# Minibinder variants against a phage tail assembly protein

The target is a phage tail assembly protein from Prevotellaceae.

Target sequence: MNKIMIKVGGKEFPCRLTMGAMLQFKRTVGKDVSQMNWEDMEELLTLMWCCVSSACRADNIEFSIDFTMFCDLVSPADMAKWNSAIAEANEKKSEEEQ

Starting binder sequence: DKEFEEFSKAIVKDMPEDIQDEAREVLELNADAAGKNGKKRKRELLVRLLVILLLDLKVAGYSDEEIEKIRKKYKKVIEQ

Computed backbone of the complex, before any changes:
Amino acid sequence: MNKIMIKVGGKEFPCRLTMGAMLQFKRTVGKDVSQMNWEDMEELLTLMWCCVSSACRADNIEFSIDFTMFCDLVSPADMAKWNSAIAEANEKKSEEEQ
Amino acid sequence: DKEFEEFSKAIVKDMPEDIQDEAREVLELNADAAGKNGKKRKRELLVRLLVILLLDLKVAGYSDEEIEKIRKKYKKVIEQ
Repeated sequence: MNKIMIKVGGKEFPCRLTMGAMLQFKRTVGKDVSQMNWEDMEELLTLMWCCVSSACRADNIEFSIDFTMFCDLVSPADMAKWNSAIAEANEKKSEEEQ
Repeated sequence: DKEFEEFSKAIVKDMPEDIQDEAREVLELNADAAGKNGKKRKRELLVRLLVILLLDLKVAGYSDEEIEKIRKKYKKVIEQ
């Protein structure tokens, strides 16, 4: 579940929605993930980029791909894998809060 | 999930032939999650999937007008 791997530029990287990813998103976009416009392509890509960056940092994997290059290299299929993982993570949080 | 399957069939059919296989893969990767979530979370999942498919169209070089046409149609479908 938390072991999603996505391809960026032919190399696989971990991707997880972490507290670090959410903090990085806020610093980059200027709003909390809770205020994210899920219909905004750029914000969606930004969050995914943050999820990869944070997961790599936690796993001691070097990830130096900037946002522009990330957008050029990531595939819709890998975004879909990430999207499914977010849906599962959100379900876990909802159950804990309920 | 019959609702997800109907959405998937419809939107893939509306995609240009050159991205239909990828669009199908995008949707299939989320079929399990769609079946596990309640109404609100499923709607959110579908909106994100719509955006991913619109990005696929943008990367493939389709016009903003064509992309907006699909966005409006399927946003309405999701909200119903």

All structures and binding effects described here are computed, not measured.

## R to L at position 48

Changing R to L at position 48 of the starting binder gives a large predicted loss. From helix 3, R48 lies against target W38, L44 and N83 and hydrogen-bonds to N83. The model cannot place the mutant reliably, perhaps because leucine lacks arginine's reach and polar tip. The starting design remains the running best.

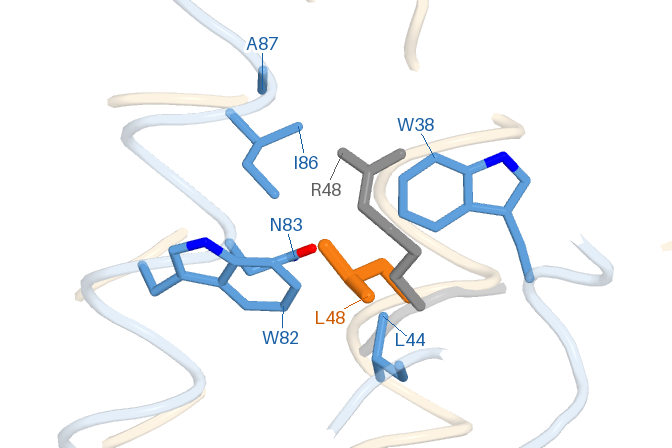
R to L at position 48, overlaid on the earlier pose, with the old side chain gray, the new one orange and target residues, including W38, L44 and N83, blue. Throughout, dashed lines are the polar contacts of just the one model drawn; some don't hold up in repeat predictions, and the text doesn't count them.

## D to G at position 56

With D to G at position 56, the design is much less likely to bind, by the model. D56 in helix 3 rests against target P76, while the mutant has no dependable binding arrangement. Glycine has no side chain to cover the proline and may also loosen the helix. The substitution is dropped.

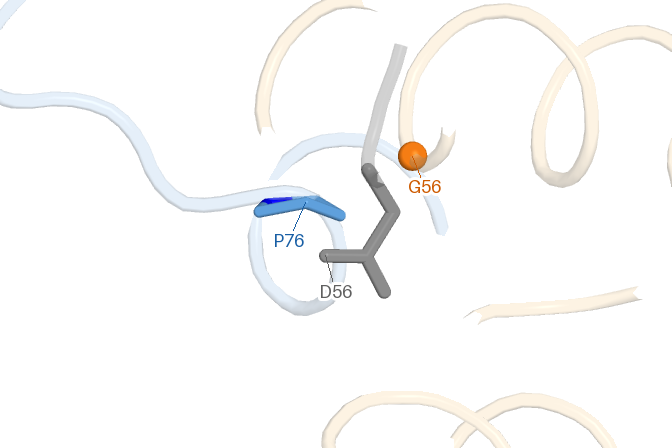
D to G at position 56, beside target P76.

## L to V at position 49

Substituting L to V at position 49 leaves predicted binding essentially unchanged. Either side chain only grazes target N83, so this helix 3 position seems to contribute little directly to the interface. The running best keeps L49.

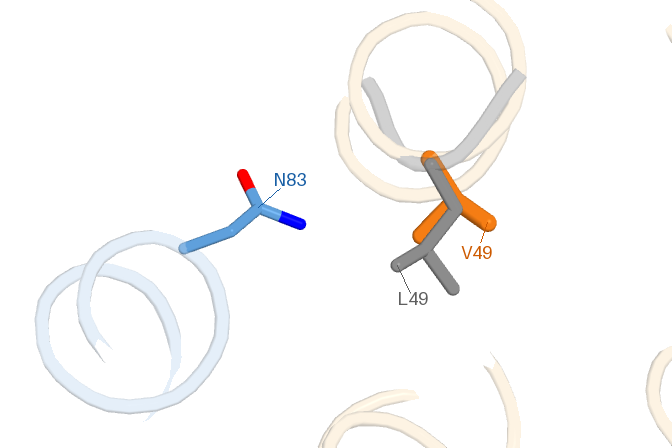
L to V at position 49, near target N83.

## N to L at position 37

The mutant with N to L at position 37 is expected to be a stronger binder. N37, in a binder loop, hardly meets target A87 and E91, whereas leucine settles against both. Binder L45 also gains contact with target N83. A nonpolar side chain plausibly suits the alanine's methyl group and the glutamate's hydrocarbon stem. This mutant becomes the running best.

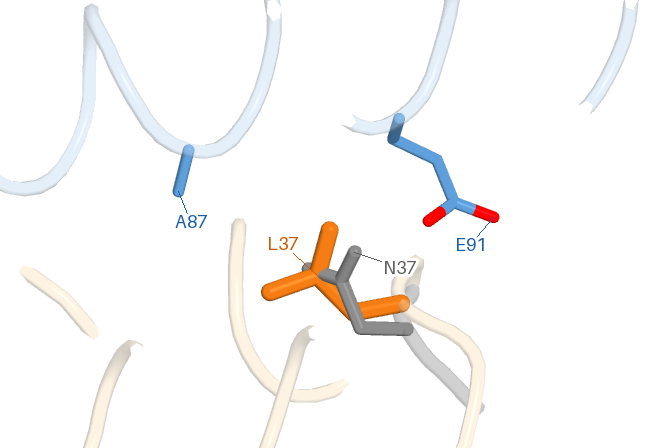
N to L at position 37, with target A87 and E91.

## L to V at position 55

L to V at position 55 brings a predicted loss. On helix 3, L55 touches a hydrophobic patch formed by target M41, L45 and M79. Valine keeps the methionines but misses target L45, and binder E22 loses contact with target P76. The shorter side chain probably underfills the patch, and L55 stays.

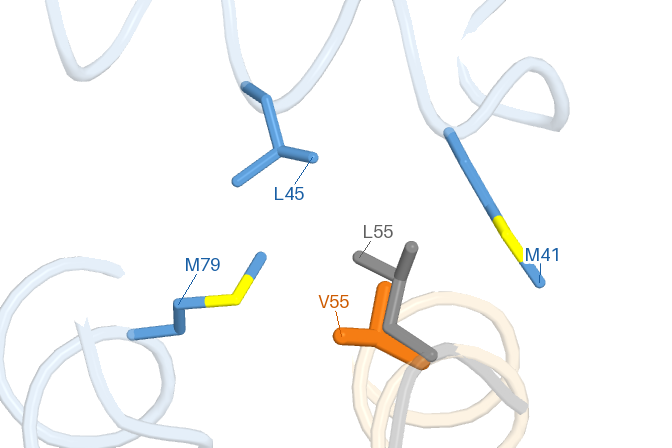
L to V at position 55, with target M41, L45 and M79.

## V to I at position 51

By the model, V to I at position 51 makes binding much less likely. V51 in helix 3 nestles against target E39, M41 and L44, but no trustworthy complex emerges with isoleucine. Since the side chain grows by just one carbon, the result suggests a tight space. The running best is unchanged.

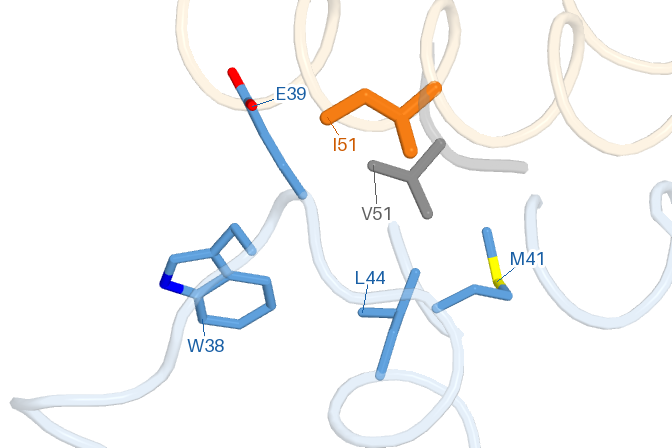
V to I at position 51, among target W38, E39, M41 and L44.

## I to V at position 52

A weaker binder is expected from I to V at position 52. I52 reaches from helix 3 to target P76, M79 and N83. Valine retains P76 and M79 but lets go of N83, and binder E22 parts from target P76. Isoleucine's extra carbon appears useful for spanning this surface, and I52 is retained.

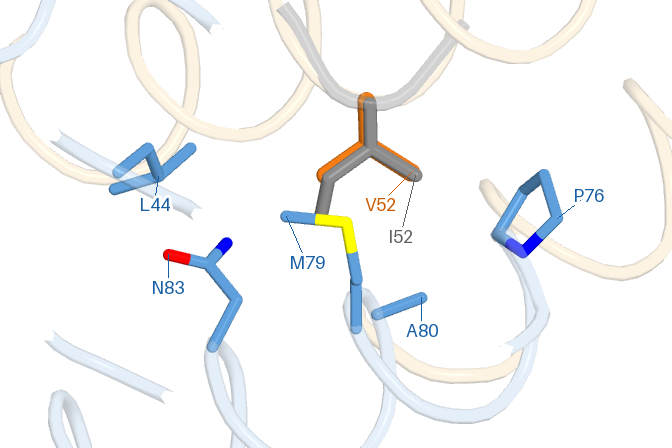
I to V at position 52, with target P76, M79 and N83.

## R to Y at position 41

Changing R to Y at position 41 produces a large predicted loss. In the running best, this helix 3 arginine hydrogen-bonds to target S94. The mutant's placement is uncertain, so its contacts cannot be read, but a rigid ring may fit poorly where a flexible chain did. The substitution is not kept.

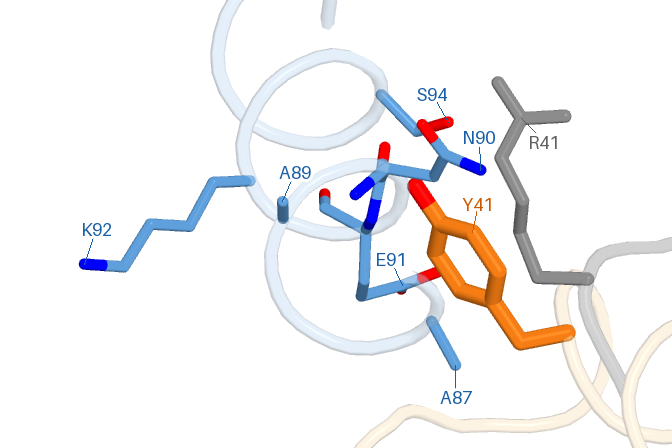
R to Y at position 41, overlaid on the earlier pose, near target N90, E91 and S94.

## V to I at position 26

With V to I at position 26, the design is about as likely to bind as the running best, by the model. Both residues touch target P76 and A80 from helix 2. Elsewhere, binder A33 meets target S84 and binder L45 gains a backbone hydrogen bond to target N83, while binder E22 and V47 lose target P76 and E39, respectively. These shifts may cancel out. V26 stays.

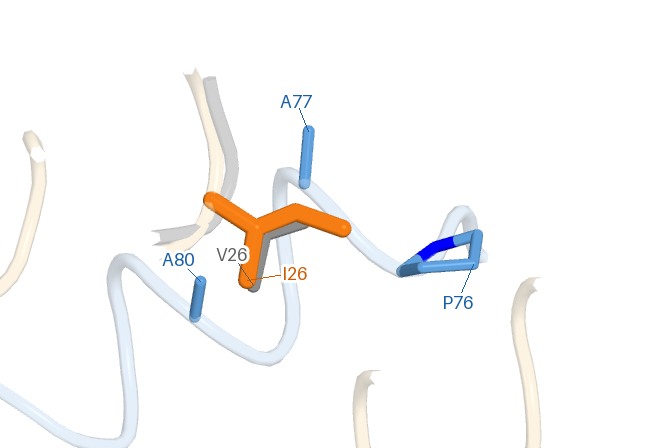
V to I at position 26, with target P76, A77 and A80.

## R to M at position 48

R to M at position 48 is expected to give a much weaker binder. In the running best, R48 contacts target W38, L44, N83 and I86, with a hydrogen bond to N83. The mutant has no reliable pose and is set aside. Methionine is long and flexible, which suggests that those qualities cannot replace arginine's charged, hydrogen-bonding end.

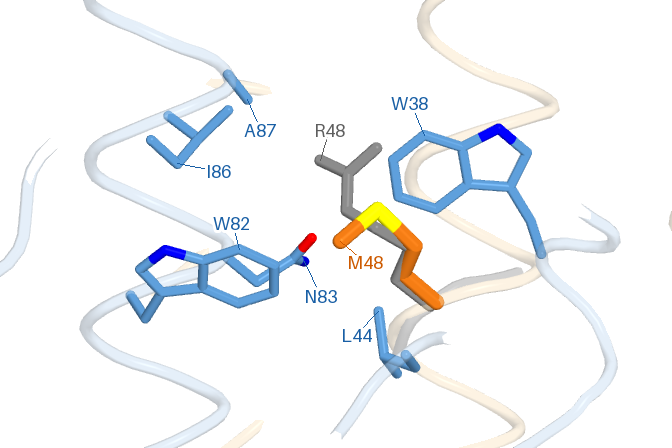
R to M at position 48, with target W38, L44, N83 and I86.

## V to L at position 51

A large predicted loss follows from V to L at position 51. Valine fits against target E39, M41 and L44, whereas the leucine mutant cannot be positioned with confidence. As with isoleucine, extra bulk seems unwelcome even when it is hydrophobic. The running best keeps V51.

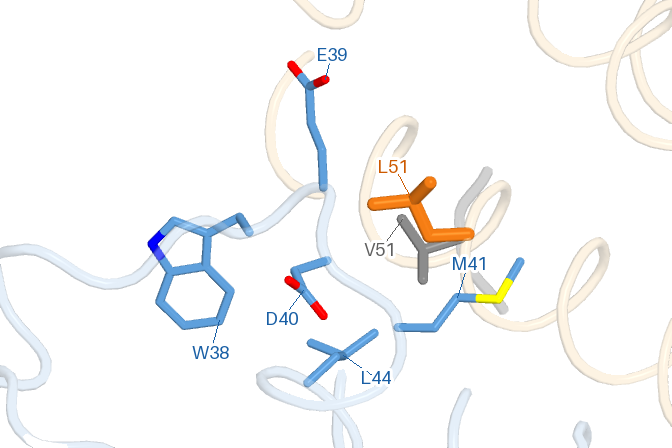
V to L at position 51, overlaid on the earlier pose, near target E39, M41 and L44.

## V to K at position 59

The mutant with V to K at position 59 is much more likely to bind, by the model. V59 in helix 3 has no consistent contact with the target. Lysine lies along target P76 and hydrogen-bonds to the backbone of target C71, D72 and V74. A target helix ends here, probably leaving carbonyl oxygens free to receive lysine's ammonium group. This mutant becomes the running best.

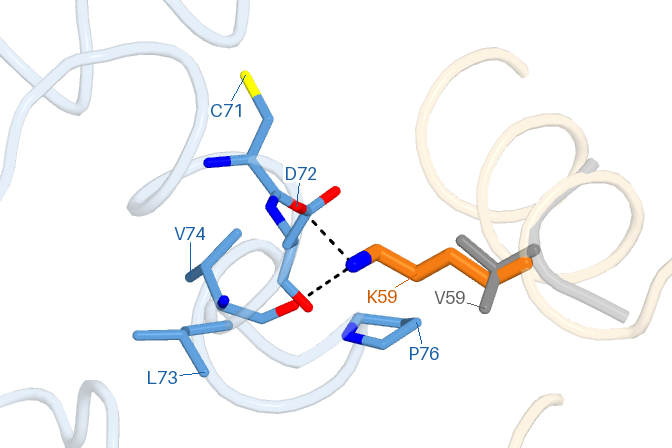
V to K at position 59, with target C71, D72, V74 and P76.

## N to H at position 30

Substituting N to H at position 30 gives a large predicted loss. From helix 2, N30 hydrogen-bonds to target N83 and the backbone of target A80 and S84, and also leans on S84. Histidine touches A80 and N83 and preserves the N83 bond, but the backbone bonds disappear. The ring apparently cannot reproduce the small amide's geometry. N30 stays.

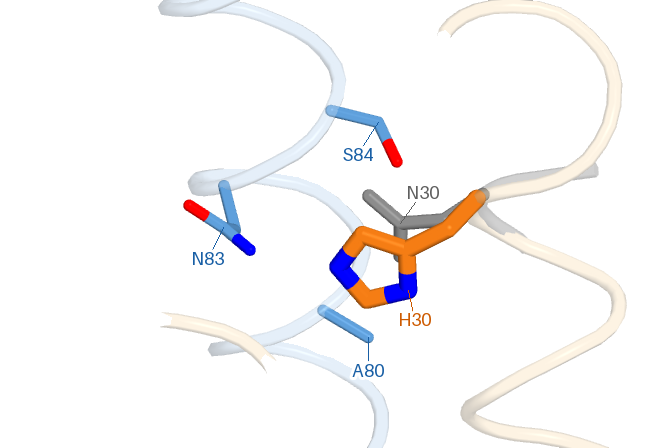
N to H at position 30, with target A80, N83 and S84.

## E to D at position 25 and R to E at position 48

Together, E to D at position 25 and R to E at position 48 are expected to make a much weaker binder. E25 in helix 2 only brushes target A77, while R48 is closely engaged with target W38, L44, N83 and I86. The model finds no convincing pose for the mutant. Earlier results at position 48 make the charge reversal the likelier cause, although the effects are not separated. Neither substitution is kept.

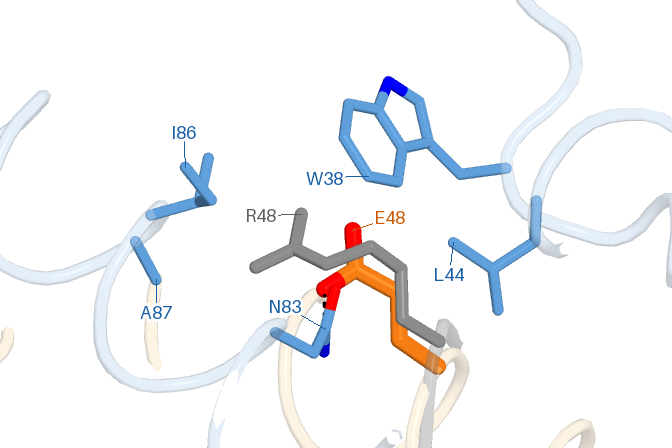
R to E at position 48, with target W38, L44, N83 and I86.

## R to F at position 48

With R to F at position 48, binding is much less likely, by the model. Arginine's contacts around target W38 and N83 give way to an uncertain placement. Phenylalanine offers ample nonpolar surface but, like leucine and methionine, cannot donate a side-chain hydrogen bond to N83, which may explain their shared outcome. R48 is retained.

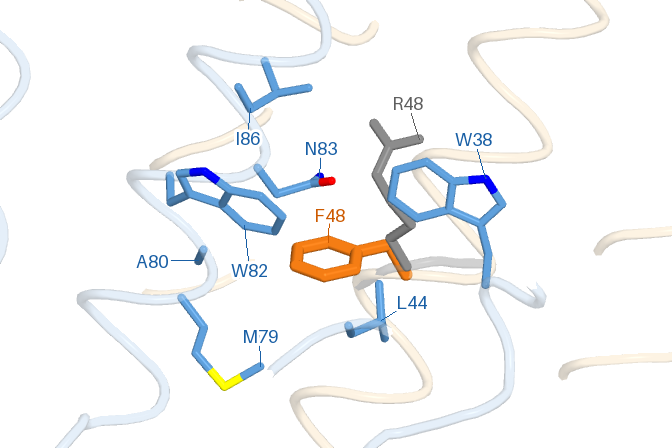
R to F at position 48, near target W38, L44, N83 and I86.

## V to L at position 51, with K59 present

V to L at position 51, now made in the running best that carries K59, gives a predicted loss. This time the mutant can be placed: leucine keeps valine's contacts with target E39 and L44 but loses target M41, and binder K59 no longer rests on target P76. The larger side chain may nudge helix 3 out of position. V51 again stays.

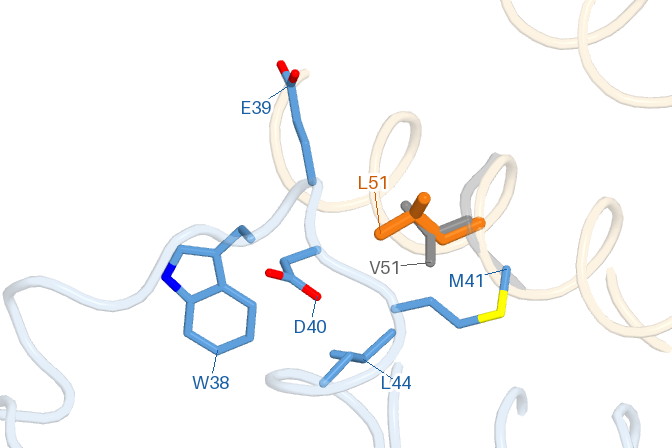
V to L at position 51, with target E39, M41 and L44.

## L to E at position 55

A much weaker binder is expected from L to E at position 55. Of leucine's partners, target M41, L45 and M79, glutamate keeps only M41. Binder K59 loses its contact with target P76 and its bond to the target D72 backbone, although binder A33 gains target S84. Placing a charge on a hydrophobic patch is probably costly. The substitution is dropped.

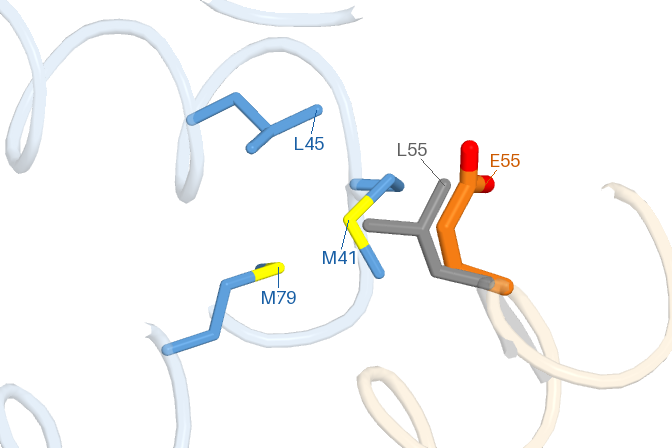
L to E at position 55, with target M41, L45 and M79.

## V to R at position 47 and D to A at position 56

Combining V to R at position 47 with D to A at position 56 yields a predicted gain. Both lie in helix 3. Where V47 simply touches target E39, arginine forms a salt bridge with it, and A56 maintains aspartate's contact with target P76. Binder K36 picks up target E91, while binder K75 loses its close packing against E39 but keeps its salt bridge.

Charge pairing may help, as may a small, helix-favoring residue beside the proline, but neither substitution is tested alone. Both enter the running best.

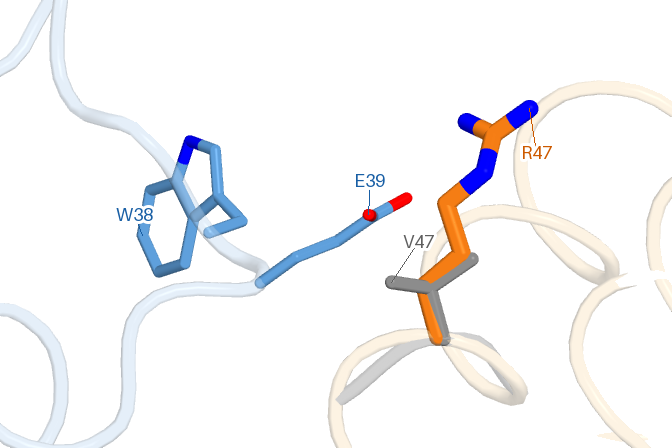
V to R at position 47, with target W38 and E39.

## A to M at position 56 and R to Y at position 71

The mutant with A to M at position 56 and R to Y at position 71 is less likely to bind, by the model. Methionine still touches target P76. In helix 4, R71 scarcely reaches target E39, whereas tyrosine lies against it and hydrogen-bonds to it. Binder A33 and L37 gain contact with target S84 and A87, respectively, and binder L45 adds a backbone hydrogen bond to target N83.

However, binder E22 loses target P76, and binder N30 loses both its packing and its backbone bond with target S84. These losses may outweigh the additions, though neither substitution can be singled out. The pair is not kept.

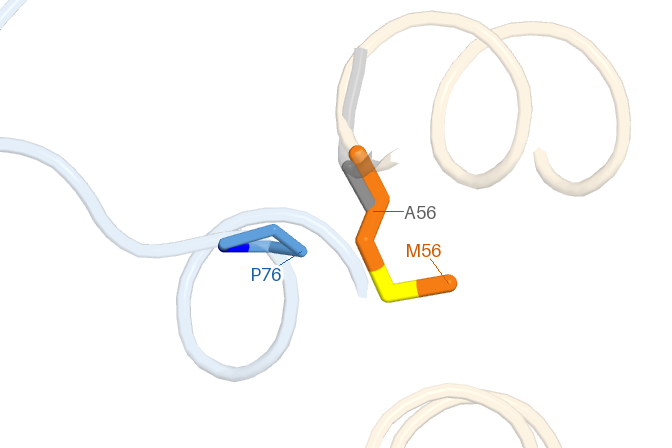
A to M at position 56, beside target P76.

## The overall best design

The best design carries N to L at position 37, V to R at position 47, D to A at position 56 and V to K at position 59. Its interface is modelled with confidence, and it is expected to be a much stronger binder than the start.

Final binder sequence: DKEFEEFSKAIVKDMPEDIQDEAREVLELNADAAGKLGKKRKRELLRRLLVILLLALKKAGYSDEEIEKIRKKYKKVIEQ

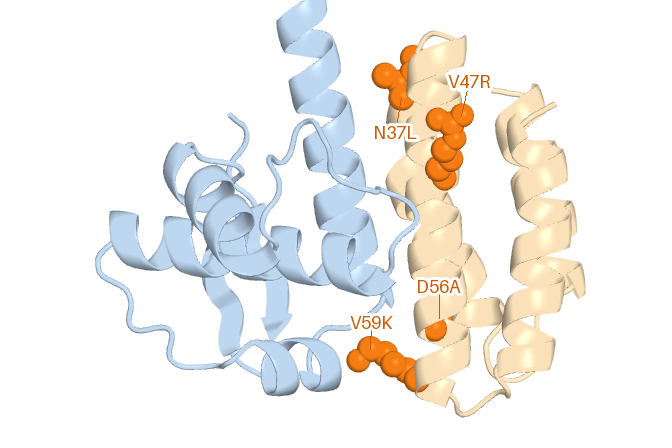
The whole final complex, with the target pale blue, the binder pale orange and side chains that differ from the start as orange spheres.

## What this target wants from a binder

The predictions favor a closely fitted hydrophobic center on binder helix 3: a compact V51 against target M41 and L44, I52 spanning target P76, M79 and N83, and L55 covering target M41, L45 and M79.

Around that center, they favor specific polar side chains. Binder R48 and N30 bond to target N83, with N30 also engaging the nearby backbone, and binder R41 reaches target S94. Binder K59, the single substitution with the largest predicted gain, bonds to the backbone of target C71, D72 and V74. Binder R47 and A56, facing target E39 and P76, are favored as a pair. Leucine is preferred to asparagine at binder position 37, although its contacts with target A87 and E91 are not steady in the final complex.

The predictions argue against replacing binder R48, enlarging V51, shortening I52 or L55, placing an acid at position 55 or glycine at 56, and introducing histidine at 30 or tyrosine at 41. The conservative substitutions at binder positions 26 and 49 make little predicted difference.